The binder covered a largely helical surface on a cysteine-rich CPCC domain-containing protein from a Magnetococcales bacterium, where aromatic and aliphatic side chains lay among histidines and charged groups. All structures and binding effects described here were predicted by computation, not measured in a laboratory.

The target sequence was: MQATNNDKPRTHCLVCGFDFGQEVIREDDCPCCGFFMGYFWEDAGLEHIRIGRLHWIEKQKARWDSPAMQPAEWSVDKAWAQVRANVPKKFQ

The binder, a nanobody of 116 residues, began as: QVQLVESGGGLVQPGGRLRLSCAASGFTSSYVIVQWYRQSPGTERELVAAILLRDGITDYGDSVKGRFTISRDNAKTTVYLEMNSLKPEDTATYYCSAWENRQYYWGRGTQVTVSS

Residues are numbered sequentially along each chain, not by an antibody convention. The binder's CDR1 and CDR2 loops lay against a helical stretch of the target that included Glu47, His48, Arg50, Ile51 and His55, while CDR3 reached toward the target's Tyr39. Each variant was made from, and compared with, the best design so far, called the parent sequence. Changed residues always belong to the binder, and the partners they touched to the target.

The first variant changed Asp59 to Tyr and Trp99 to Ser. Asp59, in CDR2, formed a salt bridge with the target's Arg50 and lay against Glu47 and Ile51, while Trp99, in CDR3, packed against Tyr39 and His48. All told, the variant was predicted to bind much more weakly. It had no reliable pose, plausibly because a charge pair and a broad aromatic surface were removed together.

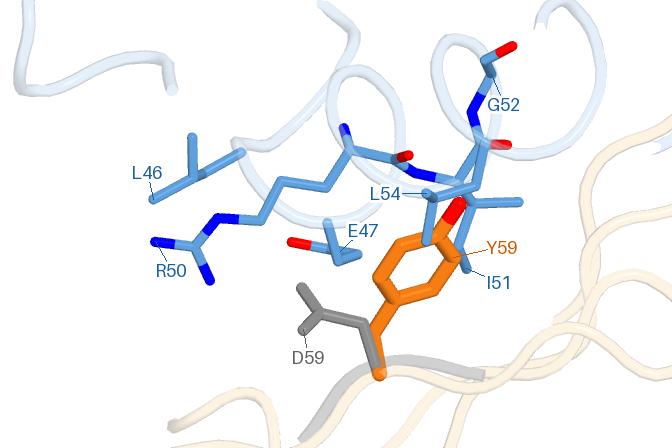
Asp59 to Tyr is overlaid on the parent pose near target Glu47, Arg50 and Ile51, with the old side chain gray, the new one orange and the target blue. Here and below, any dashes link polar atoms that lie close in one sampled model; the text follows the consensus of the predictions, so the two can differ.

Asp59 to Leu was next paired with Arg102 to Leu. Arg102, in CDR3, rested on the target's Phe36 and Tyr39 and made a backbone hydrogen bond to the latter. With both changes applied, binding was expected to weaken greatly, and the binder could not be placed with confidence. Leucine resembles aspartate in shape but cannot pair with the target's Arg50, which may have mattered.

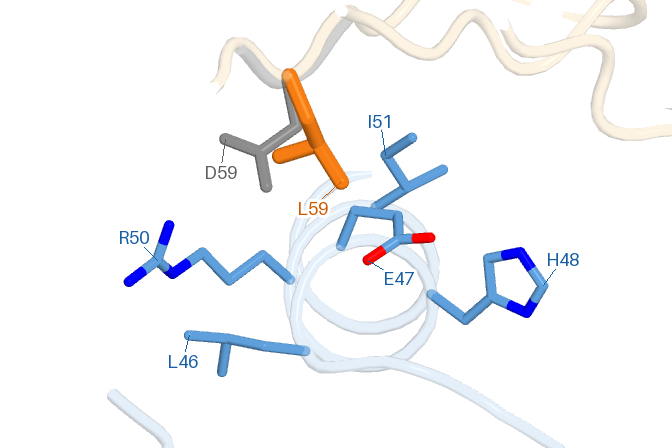
Asp59 to Leu is overlaid on the parent pose beside target Glu47, Arg50 and Ile51.

Another variant combined Tyr31 to Arg, at a CDR1 residue leaning on the target's His55, with Asp59 to Glu, at the salt bridge. The predicted verdict was a severely impaired binder, with no settled orientation. Glutamate kept the negative charge, so its extra length, the loss of the tyrosine ring, or both could have been responsible.

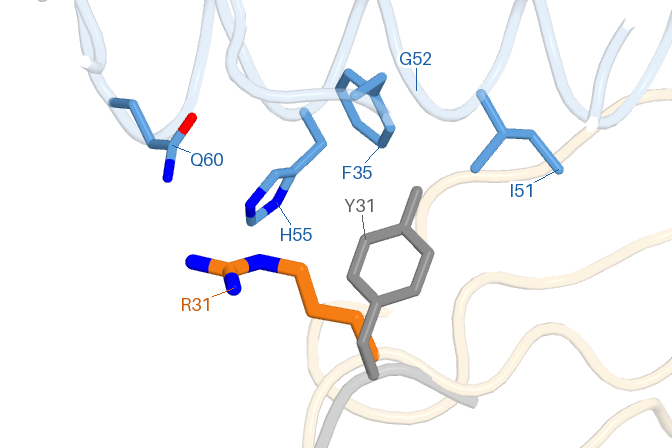
Tyr31 to Arg is overlaid on the parent pose near target Phe35 and His55.

Leu52 to Phe, Thr58 to Pro and Trp99 to Phe were then made together. In CDR2, Leu52 packed against the target's Ile51 and His55, and Thr58 only grazed Ile51; Trp99 covered Tyr39 and His48. Relative to the parent sequence, predicted binding deteriorated sharply, and no dependable complex emerged. A ring may have crowded position 52, or proline, which cannot donate a backbone hydrogen bond, may have distorted CDR2.

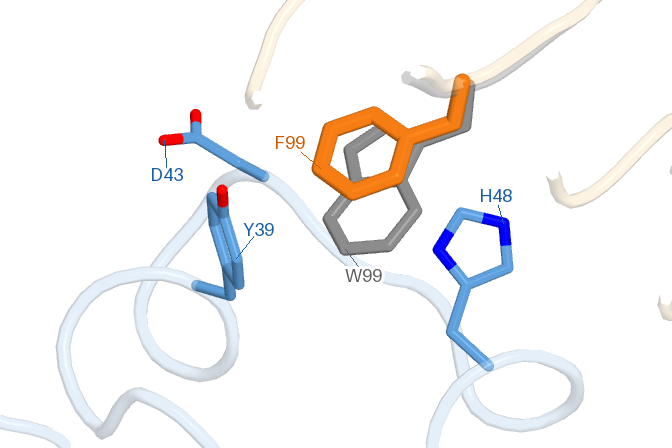
Trp99 to Phe is overlaid on the parent pose beside target Tyr39, Asp43 and His48.

The next variant carried Ile51 to Met, Asp59 to Lys and Trp99 to Val. The binder's Ile51 scarcely reached the target's own Ile51, whereas the other two residues supplied the salt bridge and the aromatic packing. Overall, the variant was predicted to bind far more weakly, and its position was uncertain. Lysine would have set a positive charge opposite the target's Arg50, and valine would have covered much less surface than tryptophan.

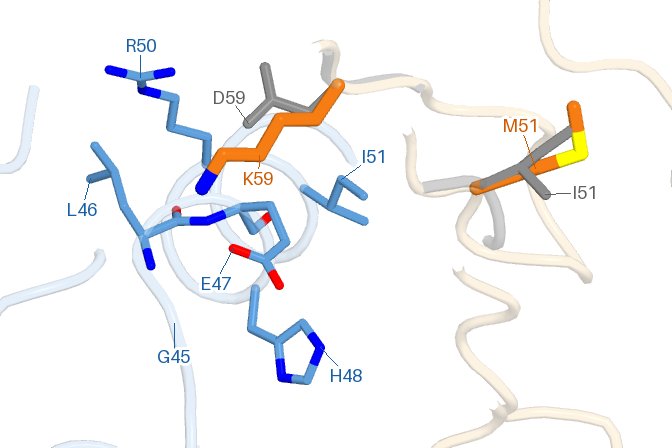
Asp59 to Lys and Ile51 to Met are overlaid on the parent pose near target Glu47, Arg50 and Ile51.

Arg54 to Lys and Ile57 to Val both altered CDR2. Arg54 hydrogen-bonded to the target's His55, and Ile57 nestled among Ile51, Leu54, His55 and Lys59. With these changes, the hold on the target was expected to weaken greatly. No trustworthy pose remained, although both substitutions were conservative. Valine is one carbon smaller than isoleucine and may have left a gap against the helix.

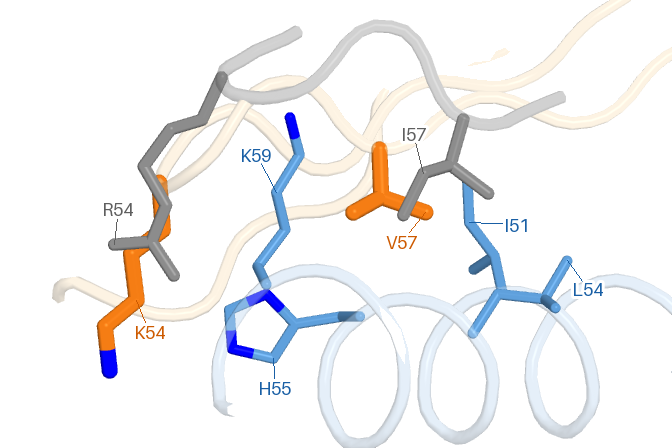
Ile57 to Val and Arg54 to Lys are shown with target Ile51, Leu54, His55 and Lys59.

Tyr31 to Ser was combined with Leu52 to Phe, replacing residues that both lay against the target's His55. The prediction was an impaired binder, again without a secure placement. Shrinking one neighbor of the histidine while enlarging another may have spoiled the fit around it.

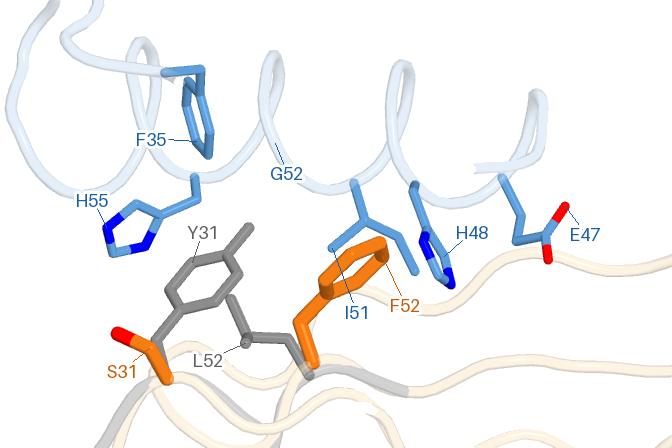
Leu52 to Phe and Tyr31 to Ser are overlaid on the parent pose near target Phe35, Ile51 and His55.

Arg54 to Gln replaced a hydrogen-bond partner of the target's His55, and Tyr104 to Phe removed the hydroxyl from a CDR3 ring resting on His48. Compared with the parent sequence, predicted binding improved greatly, and both changes were carried forward. Phe104 still packed against His48, but Gln54 made no lasting contact. The binder's Tyr37 lost a hydrogen bond to the target's Glu47, its Ala50 left that same glutamate, and its Trp99 left His48. These contacts did not explain the gain, though they suggested that the hydrogen bond from position 54 was dispensable.

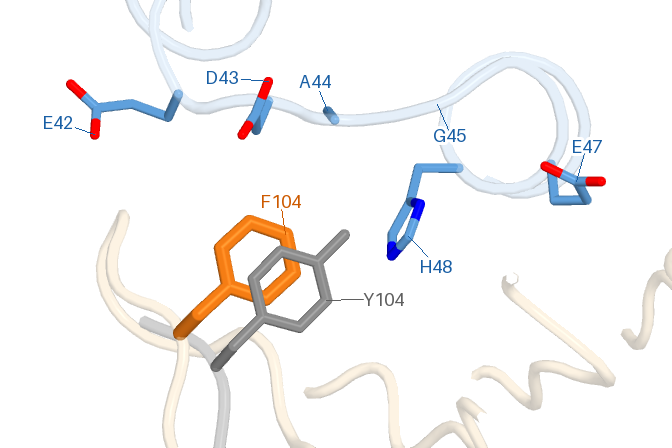
Tyr104 to Phe is shown with target Asp43, Ala44 and His48.

In the new parent sequence, Trp99 lay on the target's Tyr39, while Arg102 formed a salt bridge with Asp29 and touched Phe36. These were changed, Trp99 to Phe and Arg102 to Gly. All told, the variant was predicted to bind more weakly. Phe99 reached both Tyr39 and His48, and Gly102 only brushed Tyr39. The binder's Tyr31 gained contact with the target's Phe40, and its Asn101 a backbone hydrogen bond to Tyr39. These additions apparently did not offset the smaller ring and the missing arginine together.

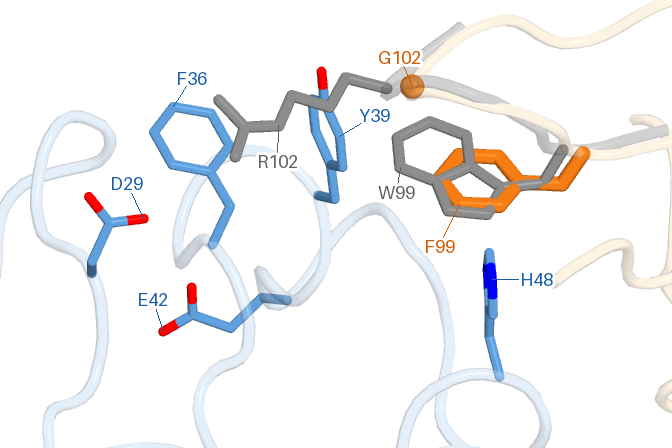
Trp99 to Phe and Arg102 to Gly are shown with target Asp29, Phe36, Tyr39 and His48.

Leu52 to Met and Arg102 to Val followed, affecting the packing on the target's Ile51 and His55 and the salt bridge to Asp29. When both were applied, binding was expected to weaken markedly, and the modelled complex was unreliable. Flexible methionine may have fitted the helix less snugly than leucine, or branched valine may have constrained CDR3.

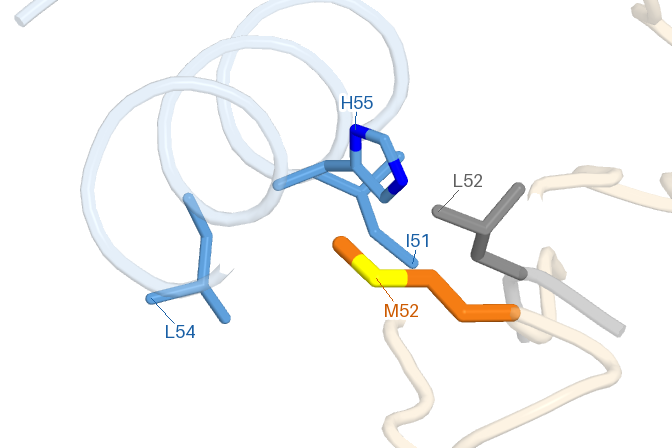
Leu52 to Met is shown with target Ile51, Leu54 and His55.

Three changes were then made in CDR3: Trp99 to Phe, Gln103 to Arg and Phe104 to Leu. Trp99 touched the target's Tyr39 and Phe104 its His48, while Gln103 had no steady partner. The predicted verdict was a roughly equivalent binder, so the parent sequence was retained. Phe99 packed on Tyr39 and His48, Arg103 found no partner, and Leu104 grazed Asp43 and His48. The binder's Tyr37 and Ala50 regained the target's Glu47, and its Lys65 was no longer close to the like-charged Arg50. These gains may have balanced the reduced aromatic surface.

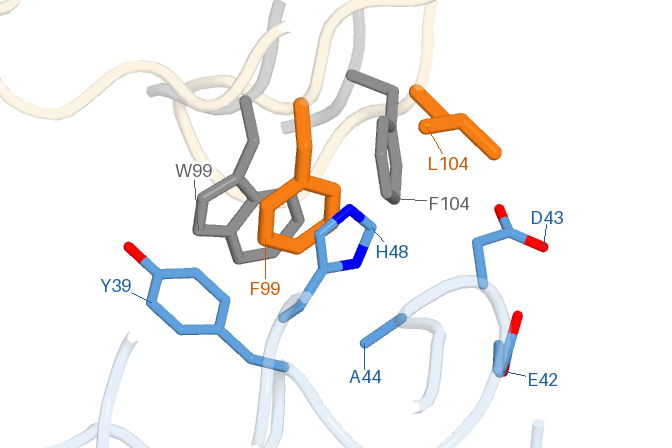
Trp99 to Phe and Phe104 to Leu are shown with target Tyr39, Asp43 and His48.

Ile33 to Gln was paired with Asp59 to Tyr. Ile33, in CDR1, packed against the target's His48 and Ile51, and Asp59 still paired with Arg50. Relative to the parent sequence, predicted binding fell steeply, leaving no credible pose. A polar amide would suit the target's Ile51 poorly, and tyrosine could not replace the lost charge.

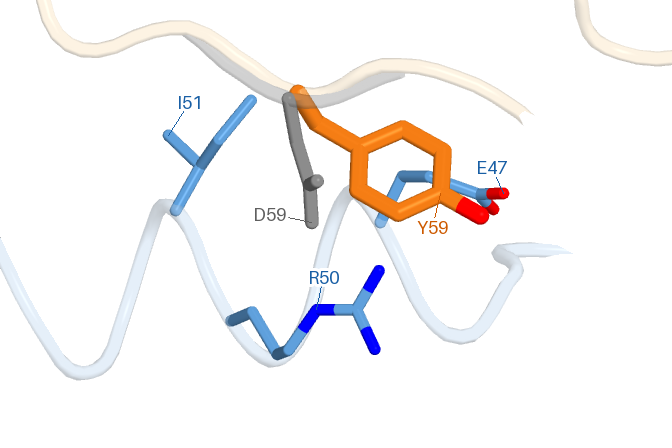
Asp59 to Tyr is overlaid on the parent pose beside target Glu47, Arg50 and Ile51.

Leu52 to Thr and Asp59 to Glu altered residues that both touched the target's Ile51, the latter also forming the salt bridge. Taken together, they gave a variant predicted to bind much more weakly, with an ill-defined position. Threonine offers less nonpolar surface than leucine, and glutamate may have carried its charge too far.

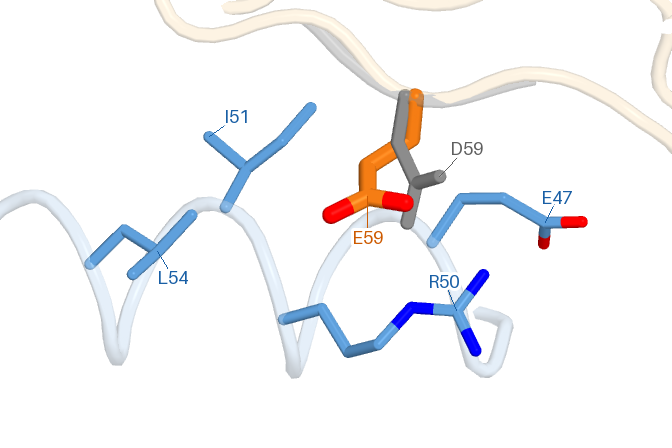
Asp59 to Glu is overlaid on the parent pose near target Glu47, Arg50, Ile51 and Leu54.

Asp59 to Glu was also combined with Arg102 to Phe, changing the partners of the target's Arg50 and Asp29. With these applied, binding was expected to weaken greatly, and no convincing arrangement was found. Glutamate had now fared poorly alongside three different changes, suggesting that position 59 needed the right reach as well as the right charge.

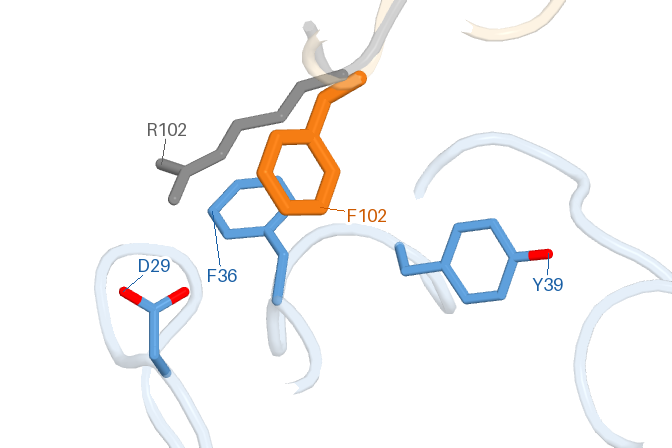
Arg102 to Phe is overlaid on the parent pose near target Asp29, Phe36 and Tyr39.

Arg102 to Gly and Gln103 to Arg shifted the arginine one place along CDR3. Arg102 had engaged the target's Asp29 and Phe36, and Gln103 nothing consistently. The prediction was an improved binder, which became the parent sequence. Gly102 just reached Tyr39, and Arg103 made no stable contact. Elsewhere the binder's Trp99 gained the target's Phe40, its Tyr37 and Ala50 recovered Glu47, and its Lys65 no longer lay near Arg50. Glycine may have let the loop settle differently. Since it had accompanied weaker predicted binding with Phe99, any benefit seemed to depend on Trp99, Arg103 or both.

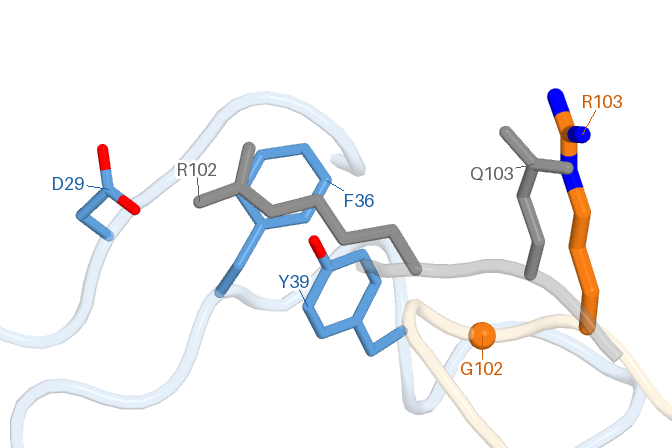
Arg102 to Gly and Gln103 to Arg are shown with target Asp29, Phe36 and Tyr39.

The next variant carried Ile33 to Val, Asp59 to Asn and Phe104 to Trp. Ile33 lay against the target's His48 and Ile51, Asp59 paired with Arg50, and Phe104 now touched Asp43 as well as His48. Against the parent sequence, predicted binding deteriorated severely, and the pose became doubtful. Asparagine keeps the shape of aspartate without its charge, which again pointed to the salt bridge, although either size change could have contributed.

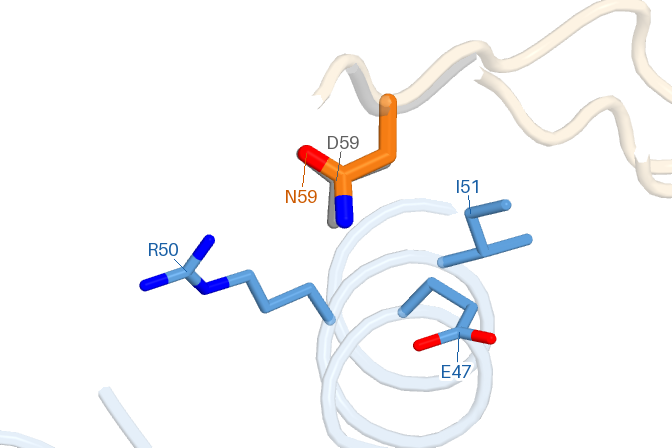
Asp59 to Asn is overlaid on the parent pose beside target Glu47, Arg50 and Ile51.

Ile51 to Asp and Gly102 to Ser changed residues that only skimmed the target, at its Ile51 and Tyr39 respectively. All told, the variant was predicted to bind far more weakly, and it could not be positioned reliably. Such light contacts did not account for this. The isoleucine at the start of CDR2 usually points into the nanobody core, where a charge could disturb the fold.

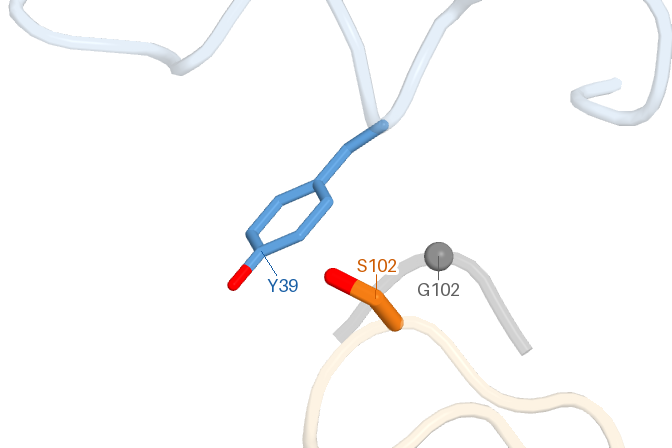
Gly102 to Ser is overlaid on the parent pose beside target Tyr39.

Gln35 to Thr, Thr58 to Ile and Phe104 to Leu spanned all three loops. Gln35 hydrogen-bonded to the target's His48, Thr58 grazed Ile51, and Phe104 packed on Asp43 and His48. With these applied, binding was expected to strengthen, and all three were carried forward. Thr35 lightly touched Glu47 and His48, Ile58 brushed Leu54, and Leu104 rested on Asp43. Smaller side chains around the target's His48 may have allowed a better fit, but no change could be credited alone.

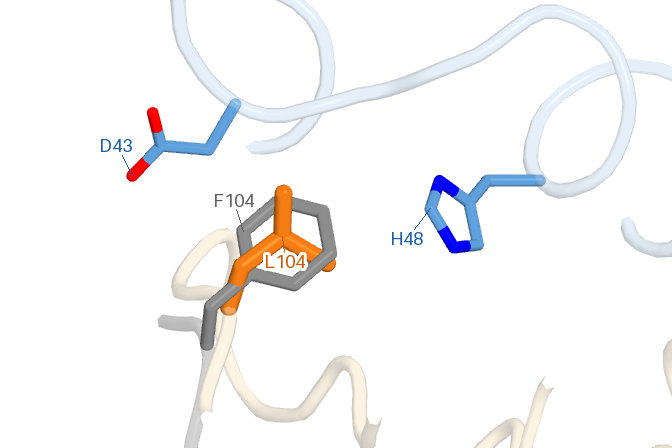
Phe104 to Leu is shown with target Asp43 and His48.

Thr35 to Val, Asp59 to His and Asn101 to Thr were then combined. Thr35 lay at the edge of the target's Glu47 and His48, Asp59 engaged Arg50 and Ile51, and Asn101, in CDR3, packed on Tyr39. The predicted verdict was a greatly impaired binder, with no well-defined complex. Loss of the negative charge facing Arg50 was again a likely contributor.

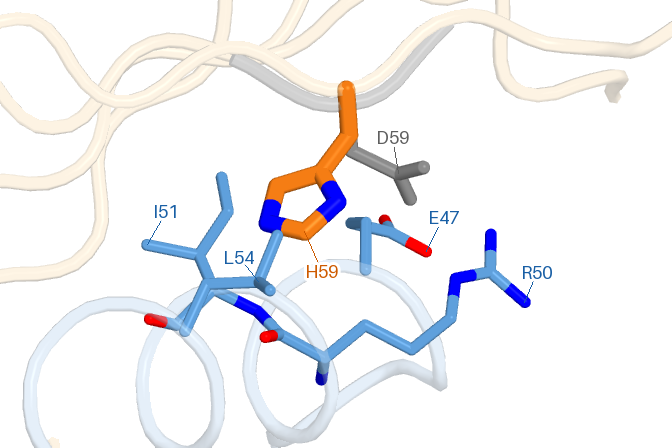
Asp59 to His is overlaid on the parent pose near target Glu47, Arg50, Ile51 and Leu54.

The best design overall therefore differed from the start by Gln35 to Thr, Arg54 to Gln, Thr58 to Ile, Arg102 to Gly, Gln103 to Arg and Tyr104 to Leu. It was predicted to bind far more strongly, through a confidently modelled interface.

Its sequence was: QVQLVESGGGLVQPGGRLRLSCAASGFTSSYVIVTWYRQSPGTERELVAAILLQDGIIDYGDSVKGRFTISRDNAKTTVYLEMNSLKPEDTATYYCSAWENGRLYWGRGTQVTVSS

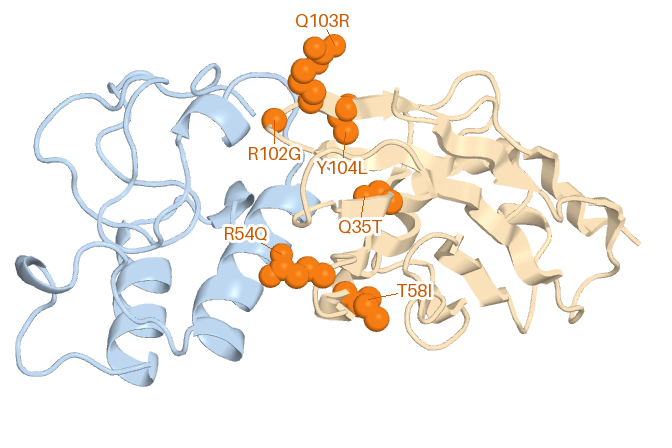
The final complex shows the target in pale blue and the binder in pale orange, with side chains that differ from the start as orange spheres.

The predictions favored a short, acidic side chain opposite the target's Arg50. Every variant that replaced the binder's Asp59 fared far worse, although none changed it alone. They also favored closely fitted aliphatic residues, the binder's Ile33, Leu52 and Ile57, around the target's Ile51. The target's His55 was met by the ring of Tyr31 and a hydrogen bond from Asp55, and its Glu47 by a hydrogen bond from framework Tyr37 and packing from Leu47 and Ala50.

In CDR3, the predictions favored a large aromatic residue at position 99. Tryptophan there finally spanned the target's Tyr39, Phe40, Ala44 and His48 and hydrogen-bonded to the backbone of Asp43, while phenylalanine was tolerated in one combination. The binder's positions 35, 54, 58 and 102 to 104 left room for adjustment. On this evidence, a design should avoid lengthening, neutralizing or reversing the charged side chain at binder position 59, resizing the nonpolar residues around the target's Ile51, or placing a charge at the binder's own position 51.